The starting design was a 75-residue helical minibinder set against a bacterial nitrile hydratase accessory protein. All structures and binding effects described here were computed, and none was measured.

Target sequence: MSGDHHHNCDCDHDHDDEGQHSHAAAGVENPAVIDMFGLDPSTDQVLLVMQEDRPWDDSDLRLHELQEKFNAYVSFLLDGEMIAEHPELSAKRARIELHCAEMPDERAIELLGIIHDQLALQEIGMEVVVADAGGCGSGCTCHGS

Starting binder: SELVRVRREDLYFELKYMFPSSEEAEAVLRRAREMGDIEMPKEELREFFRQLRIARRRGDEEAMRRIAEEFLRAR

A model of the two together, with the target as the first chain:
């Protein structure tokens, strides 16, 4: 079983019953997790990414999840967590990207605009990146504001 | 200090989703709907949302309500 948890290039922390997944998995619904964190070499900015693969359902629950996820990301950036583990990043600008499988609904777009403006007060950039919707035809590219 | 203009609708919407959809937010949201747009120092607005964010991460909904009520009363 799990022979890949040894000595090729795999970490031996993988277990043969990897199906005991923790819901430390990525996603906007899990605010305890930073989905991706790193340094973007093209901009020299700290980059945080969150993933939203679920269809948008025009519900208040999804908007509460969205705000909570952003709050956790901002706390990571500004309230000591990042600097404690990565002091070399303290002087760098930061950007948060929300990556969506589908275009957000109108209420989510409105909330994201408000979040964008609030993050700008903290000198944190924010972008929404939408995967290709497939039916878009030629030249269509979706970017959040 | 630099002043920023805060639209009532934006403040209401952001406050609504800062709270964990509980009845704790209803009095705050009612007050926010009754306000007009406000103009305030940028740093004061940043500090207000910082305090809310910290309280939210702590799970301290009573502190969140108190912070928001004091902010709205001053306006």
């Amino acid at each position: 079983m799990s022979g890949d948890h040894h000595h090729n290039c795999d970490c031996d922390h993988d277990h043969d019953d990897e199906g005991q997944h923790s819901h430390a998995a990525a996603g906007v619904e899990n605010p305890a997790v930073i989905d991706m964190f790193g340094l973007d070499p093209s901009t020299d900015q700290v980059l945080l990414v969150m993933q939203e693969d679920r269809p948008w359902d025009d519900s208040d629950l999804r908007l509460h999840e969205l705000q909570e996820k952003f709050n956790a990301y901002v706390s990571f950036l500004l309230d000591g967590e990042m600097i404690a583990e990565h002091p070399e990043l303290s002087a760098k600008r930061a950007r948060i990207e929300l990556h969506c499988a589908e275009m957000p609904d109108e209420r989510a777009i409105e909330l994201l605009g408000i979040i964008h403006d609030q993050l700008a007060l903290q000198e944190i950039g924010m972008e929404v990146v939408v995967a290709d919707a497939g039916g878009c035809g030629s030249g269509c590219t979706c970017h959040g504001s | 200090s630099e002043l920023v203009r805060v639209r009532r609708e934006d403040l209401y919407f952001e406050l609504k989703y800062m709270f964990p959809s509980s009845e704790e937010a209803e009095a705050v949201l009612r007050r926010a709907r009754e306000m007009g747009d406000i103009e305030m120092p940028k740093e004061e607005l940043r500090e207000f949302f910082r305090q809310l964010r910290i309280a939210r991460r702590r799970g301290d909904e009573e502190a969140m309500r108190r912070i928001a009520e004091e902010f709205l009363r001053a306006r």

The binder lay across the target's helices using its own first and third. From helix 1, Phe13 and Glu14 met the target's Ile114, while Tyr17 reached in among the target's Leu63, His64 and Leu111. From helix 3, Phe49 rested against the target's Gln118, and Arg53, Arg56 and Arg57 formed salt bridges with the target's Asp79, Glu68 and Glu81, respectively.

Round 1 changed the binder's Phe49 to Tyr, at the helix 3 contact with target Gln118. Predicted binding was far stronger, and this variant became the working design. Tyr49 kept the same partner, while binder Arg57 gained a contact with target Ala72. The added hydroxyl may suit the polar surroundings of a glutamine, though the contacts hardly explained so large a gain.

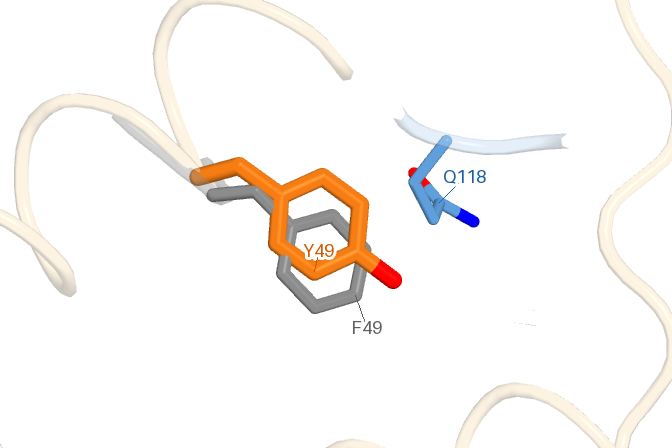
Phe49 to Tyr beside target Gln118, with the old side chain gray, the new one orange and the target blue. Throughout, dashed lines are the polar contacts of just the one model drawn; a bond that most other predictions lack is treated as absent in the text.

Round 2 mutated Phe13 to Leu on binder helix 1, where the ring had touched target Glu110 and Ile114. The variant ranked better and was carried forward. Leucine reached both of those residues, so a smaller, nonaromatic side chain may simply have fitted the space more comfortably.

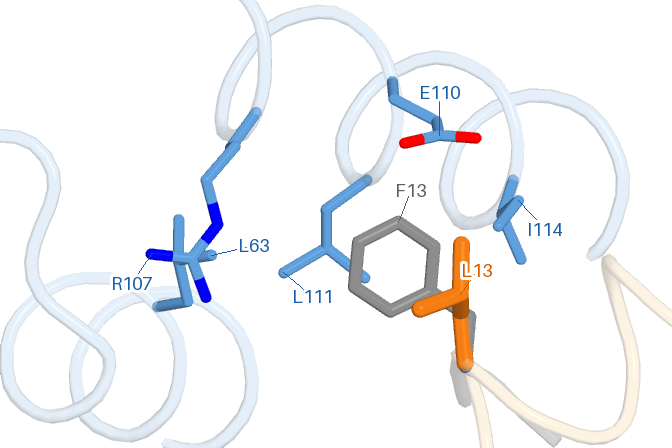
Phe13 to Leu, near target Glu110, Leu111 and Ile114.

In round 3 the mutation was Arg57 to Lys, on binder helix 3. The arginine had contacted target Ala72, hydrogen-bonded to Ser75 and paired with Glu81. Predicted binding was about the same, and the working design stood. Lysine retained only the salt bridge, suggesting that a flexible, positive side chain sufficed.

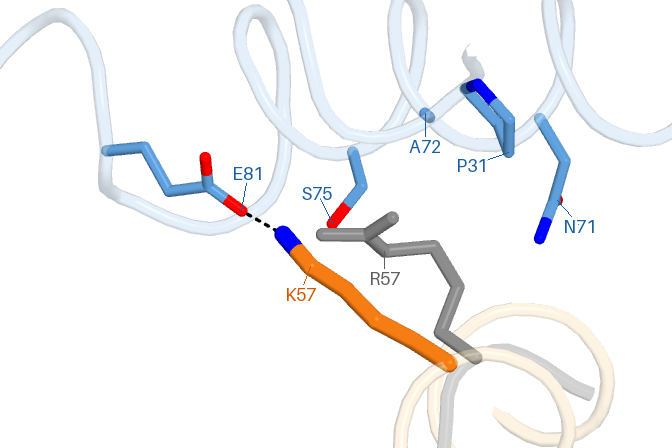
Arg57 to Lys, with target Ala72, Ser75 and Glu81.

Round 4 took the binder's Leu13 to Ile, against target Glu110 and Ile114. The two ranked about level, so leucine stayed. Isoleucine made the same contacts, and this patch seemed indifferent to where the side chain branched.

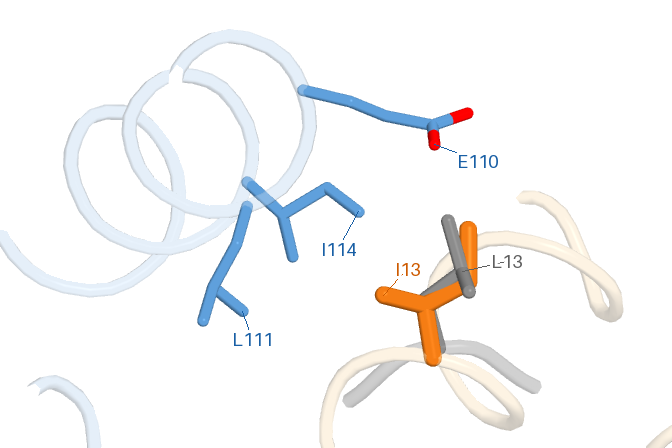
Leu13 to Ile, beside target Glu110, Leu111 and Ile114.

Round 5 combined two binder mutations, Glu14 to Leu and Ser21 to Pro. On helix 1, the glutamate had touched target Ile114 and hydrogen-bonded to Gln118; in the following loop, the serine had only grazed target His64. The pair was predicted to strengthen binding, and both entered the working design. Leucine lay against Ile114 and Gln118, while proline settled onto His64. Added nonpolar contact or a stiffer loop could have helped, but neither mutation was tested alone.

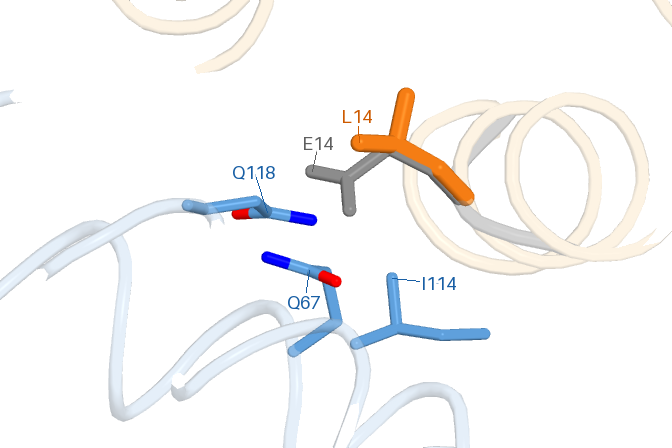
Glu14 to Leu, with target Gln67, Ile114 and Gln118.

Round 6 paired Met18 to Asn on binder helix 1 with Leu45 to Phe on helix 3. The methionine had rested against target Gln67 and Asn71, and the leucine against target Leu121. This variant ranked far worse than the working design. It could not be placed reliably on the target, leaving no new contacts to interpret. A short polar residue at 18, a bulky ring at 45, or both may have spoiled the fit.

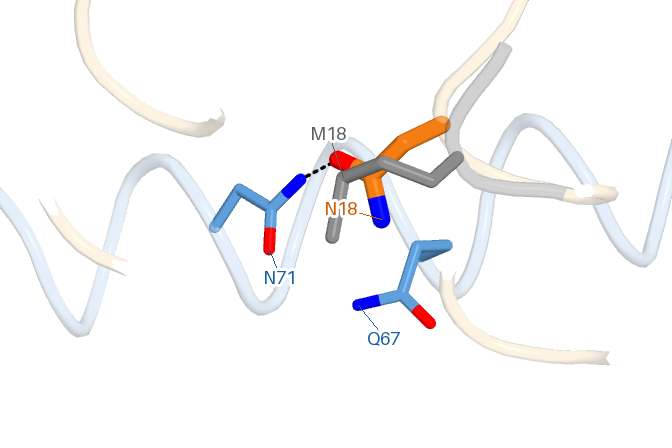
Met18 to Asn, near target Gln67 and Asn71.

Round 7 changed Arg56 to Lys on binder helix 3, at the salt bridge with target Glu68. Predicted binding was essentially unchanged, and arginine was retained. Lysine lay along target Glu68 and Asn71 without that bridge, while a few polar contacts came and went elsewhere. The bridge therefore appeared replaceable.

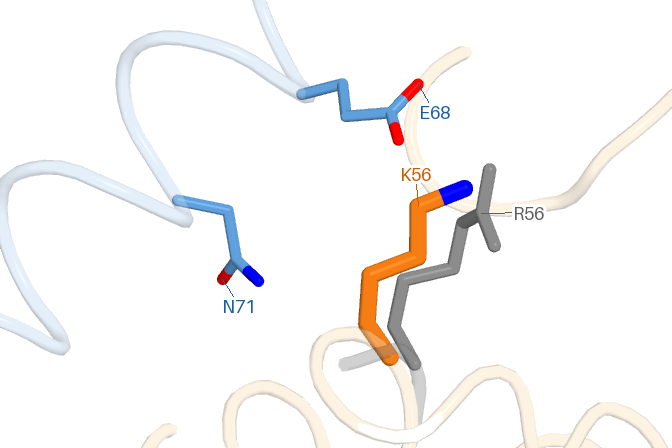
Arg56 to Lys, beside target Glu68 and Asn71.

In round 8 the binder's loop was altered by Phe19 to His, at a residue that had only brushed target His64. Binding was predicted to weaken, so the mutation was dropped. Histidine found no consistent partner. Among several shifts elsewhere, binder Lys16 lost its salt bridge to target Asp60, and binder Met18 lost touch with target Gln67. The phenylalanine may have mattered indirectly, by holding the end of helix 1 in position.

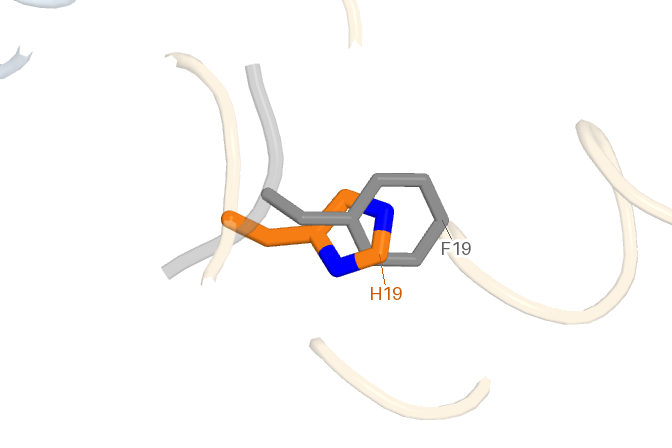
Phe19 to His, with no target residue near enough to be drawn.

Round 9 mutated Tyr17 to Met on binder helix 1. On the target, the tyrosine had contacted Asp60, Leu63, His64, Gln67 and Leu111, with hydrogen bonds to Asp60 and Arg107 and a backbone hydrogen bond with His64. Predicted binding was far weaker, and tyrosine stayed. Methionine kept most of these neighbors but lost Asp60 and Arg107, and binder Pro21 came away from target His64. Either the missing ring or the missing hydrogen bonds could have accounted for this result taken alone.

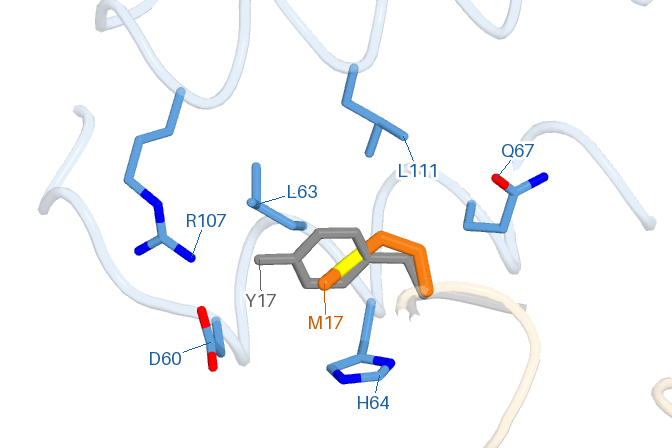
Tyr17 to Met, among target Asp60, Leu63, His64, Gln67, Arg107 and Leu111.

Round 10 took the binder's Arg57 to Tyr. In the working design, this arginine lay along target Asn71, Ala72 and Ser75. The variant ranked far worse and was set aside. The binder shifted, bringing the tyrosine against target Asp53 and separating binder Leu14 from target Gln118. Since lysine had been tolerated, the position probably needed positive charge or flexibility, and tyrosine offered neither.

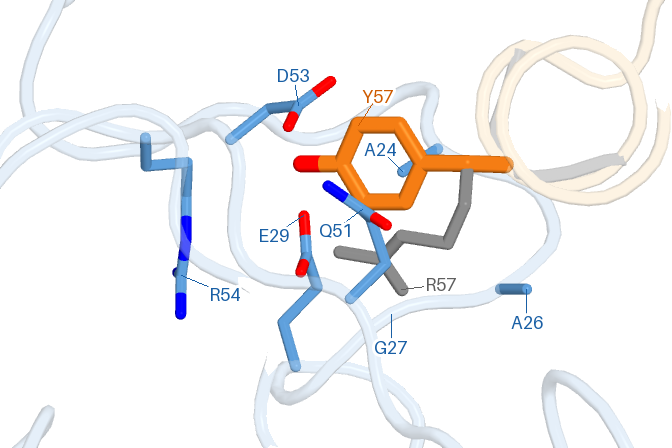
Arg57 to Tyr near target Gln51, Asp53 and Arg54, with the earlier binder overlaid on the variant's pose.

Round 11 changed the binder's Tyr17 to Phe, removing the hydroxyl that had bonded to target Asp60 and Arg107. Predicted binding held about steady, and the working design kept tyrosine. Phenylalanine made no hydrogen bonds, yet still sat against target Asp60, Leu63, His64, Gln67 and Leu111. Read alongside the methionine result, this pointed to the aromatic ring as the important feature.

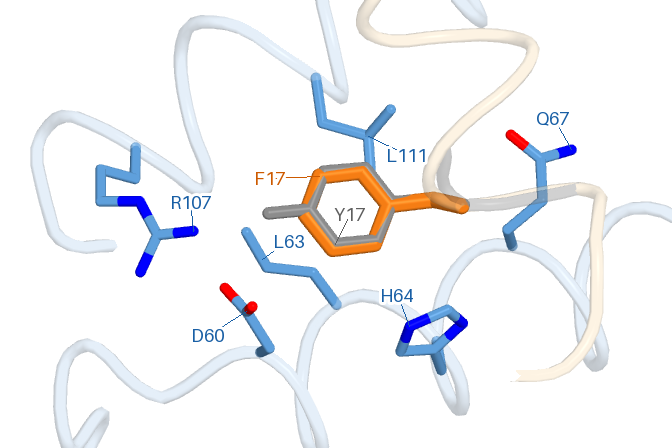
Tyr17 to Phe, surrounded by target Asp60, Leu63, His64, Gln67, Arg107 and Leu111.

In round 12 the binder mutation was Tyr17 to Arg, in the niche lined by target Leu63, His64 and Leu111. It was predicted to weaken binding greatly and was not kept. The binder adopted a different pose, with the arginine meeting target Ala91 and Arg93, hydrogen-bonding to the backbone of Lys92 and pairing with Glu123. A positive charge was probably unwelcome in a partly hydrophobic site beside the target's own Arg107.

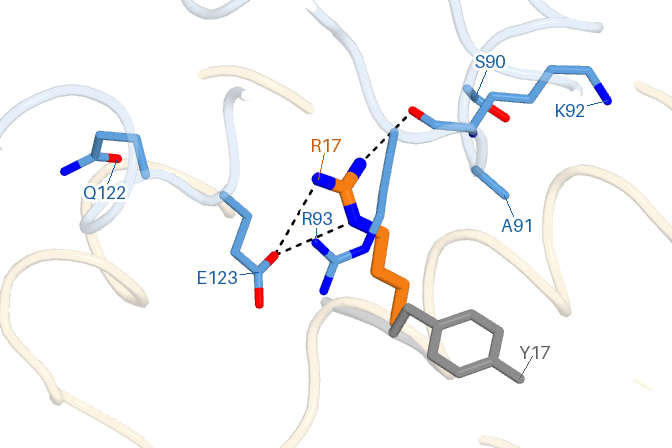
Tyr17 to Arg near target Ala91, Lys92, Arg93 and Glu123, with the earlier binder overlaid on the variant's pose.

Round 13 mutated Lys16 to Leu on binder helix 1. The lysine had formed a salt bridge with target Asp60, but also sat near the like charge of target Arg107. The variant ranked worse, so lysine remained. Leucine made only glancing contact with target His64, and binder Arg53 lost its hydrogen bond to target Ser75. The attraction to Asp60 had apparently outweighed the nearby repulsion.

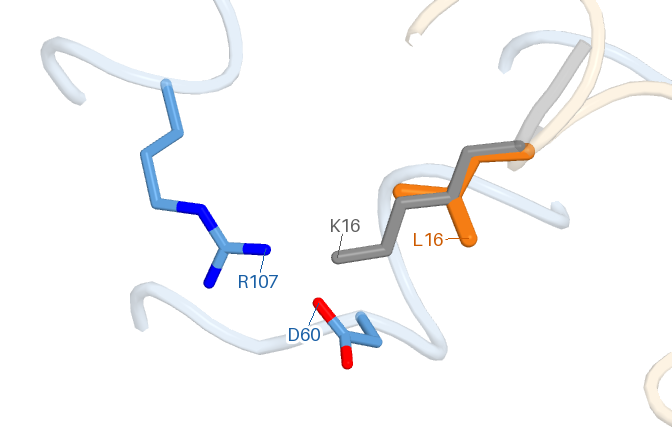
Lys16 to Leu, with target Asp60 and Arg107.

Round 14 made two mutations on binder helix 1, Tyr17 to Leu and Met18 to Ala. The tyrosine had filled the site around target Leu63 and Leu111, while the methionine had touched target Gln67 and Asn71. Predicted binding was far weaker, and neither was kept. No dependable arrangement of the complex emerged. Both mutations removed bulk from the interface, but this round could not separate their effects.

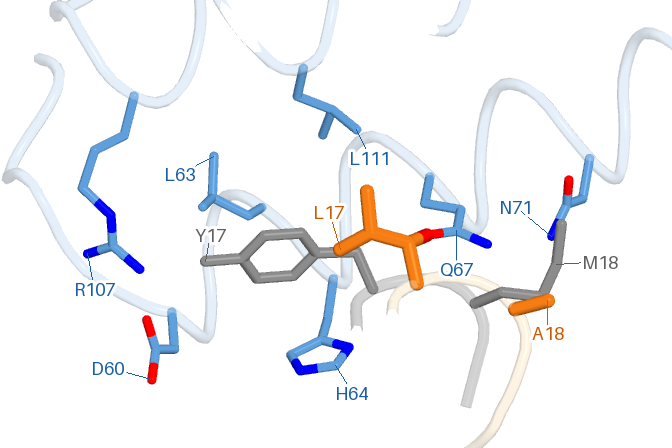
Tyr17 to Leu and Met18 to Ala, near target Leu63, His64, Gln67, Asn71 and Leu111.

Round 15 tested the binder's Tyr17 to Leu alone, at the same contact with target Leu63 and Leu111. It ranked far worse than the working design and was discarded. Again the binder's placement was uncertain. This mutation was thus enough to cause a large loss without the alanine, and hydrophobicity alone seemed no substitute for a broad, flat ring.

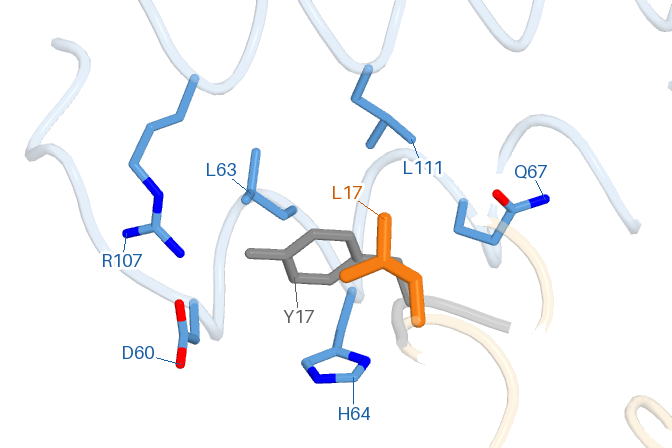
Tyr17 to Leu, among target Asp60, Leu63, His64, Gln67, Arg107 and Leu111.

Round 16 combined the binder mutations Tyr17 to Lys and Arg56 to Ser, replacing the ring beside target Leu63 and the partner of target Glu68. Together they were predicted to weaken binding sharply, and the working design stood. The complex was too uncertain for contacts to be read. Earlier rounds made loss of the ring the likely cause, although the serine's share remained unknown.

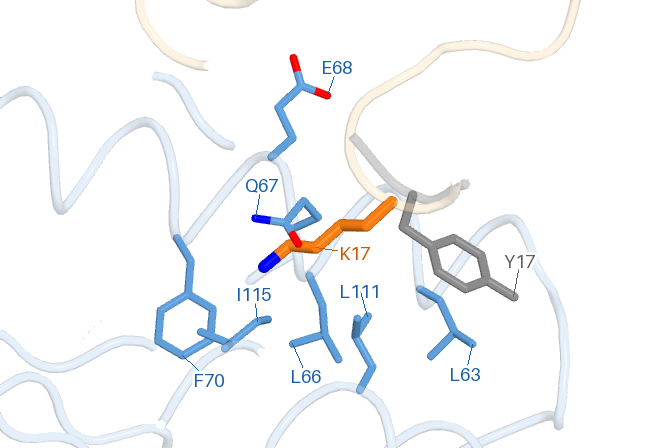
Tyr17 to Lys near target Leu63, Gln67 and Leu111, with the variant overlaid on the earlier design's pose.

The best design overall was the one from round 5, carrying Phe49 to Tyr, Phe13 to Leu, Glu14 to Leu and Ser21 to Pro. It ranked far better than the start, and its interface was predicted with confidence.

Final binder: SELVRVRREDLYLLLKYMFPPSEEAEAVLRRAREMGDIEMPKEELREFYRQLRIARRRGDEEAMRRIAEEFLRAR

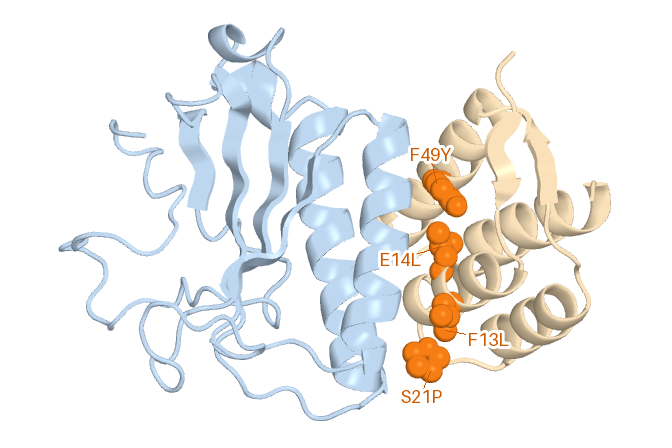
The whole final complex, with the target pale blue, the binder pale orange and the side chains that differ from the start as orange spheres.

Against this target, the predictions favored two aromatic anchors on the binder: Tyr or Phe at 17, among target Leu63, His64 and Leu111, and Tyr rather than Phe at 49, against target Gln118 and Leu121. Over target Ile114 they preferred Leu or Ile at binder position 13, and they favored Leu14 together with Pro21 in the loop. Positive side chains suited the surrounding binder positions, with Lys at 16 facing target Asp60 and either Arg or Lys at 56 and 57. Binder Arg53 paired with target Asp79 but was never varied.

The predictions argued against nonaromatic residues at binder position 17, Tyr at 57, Leu at 16, His in place of Phe19, and the combination of Asn18 with Phe45.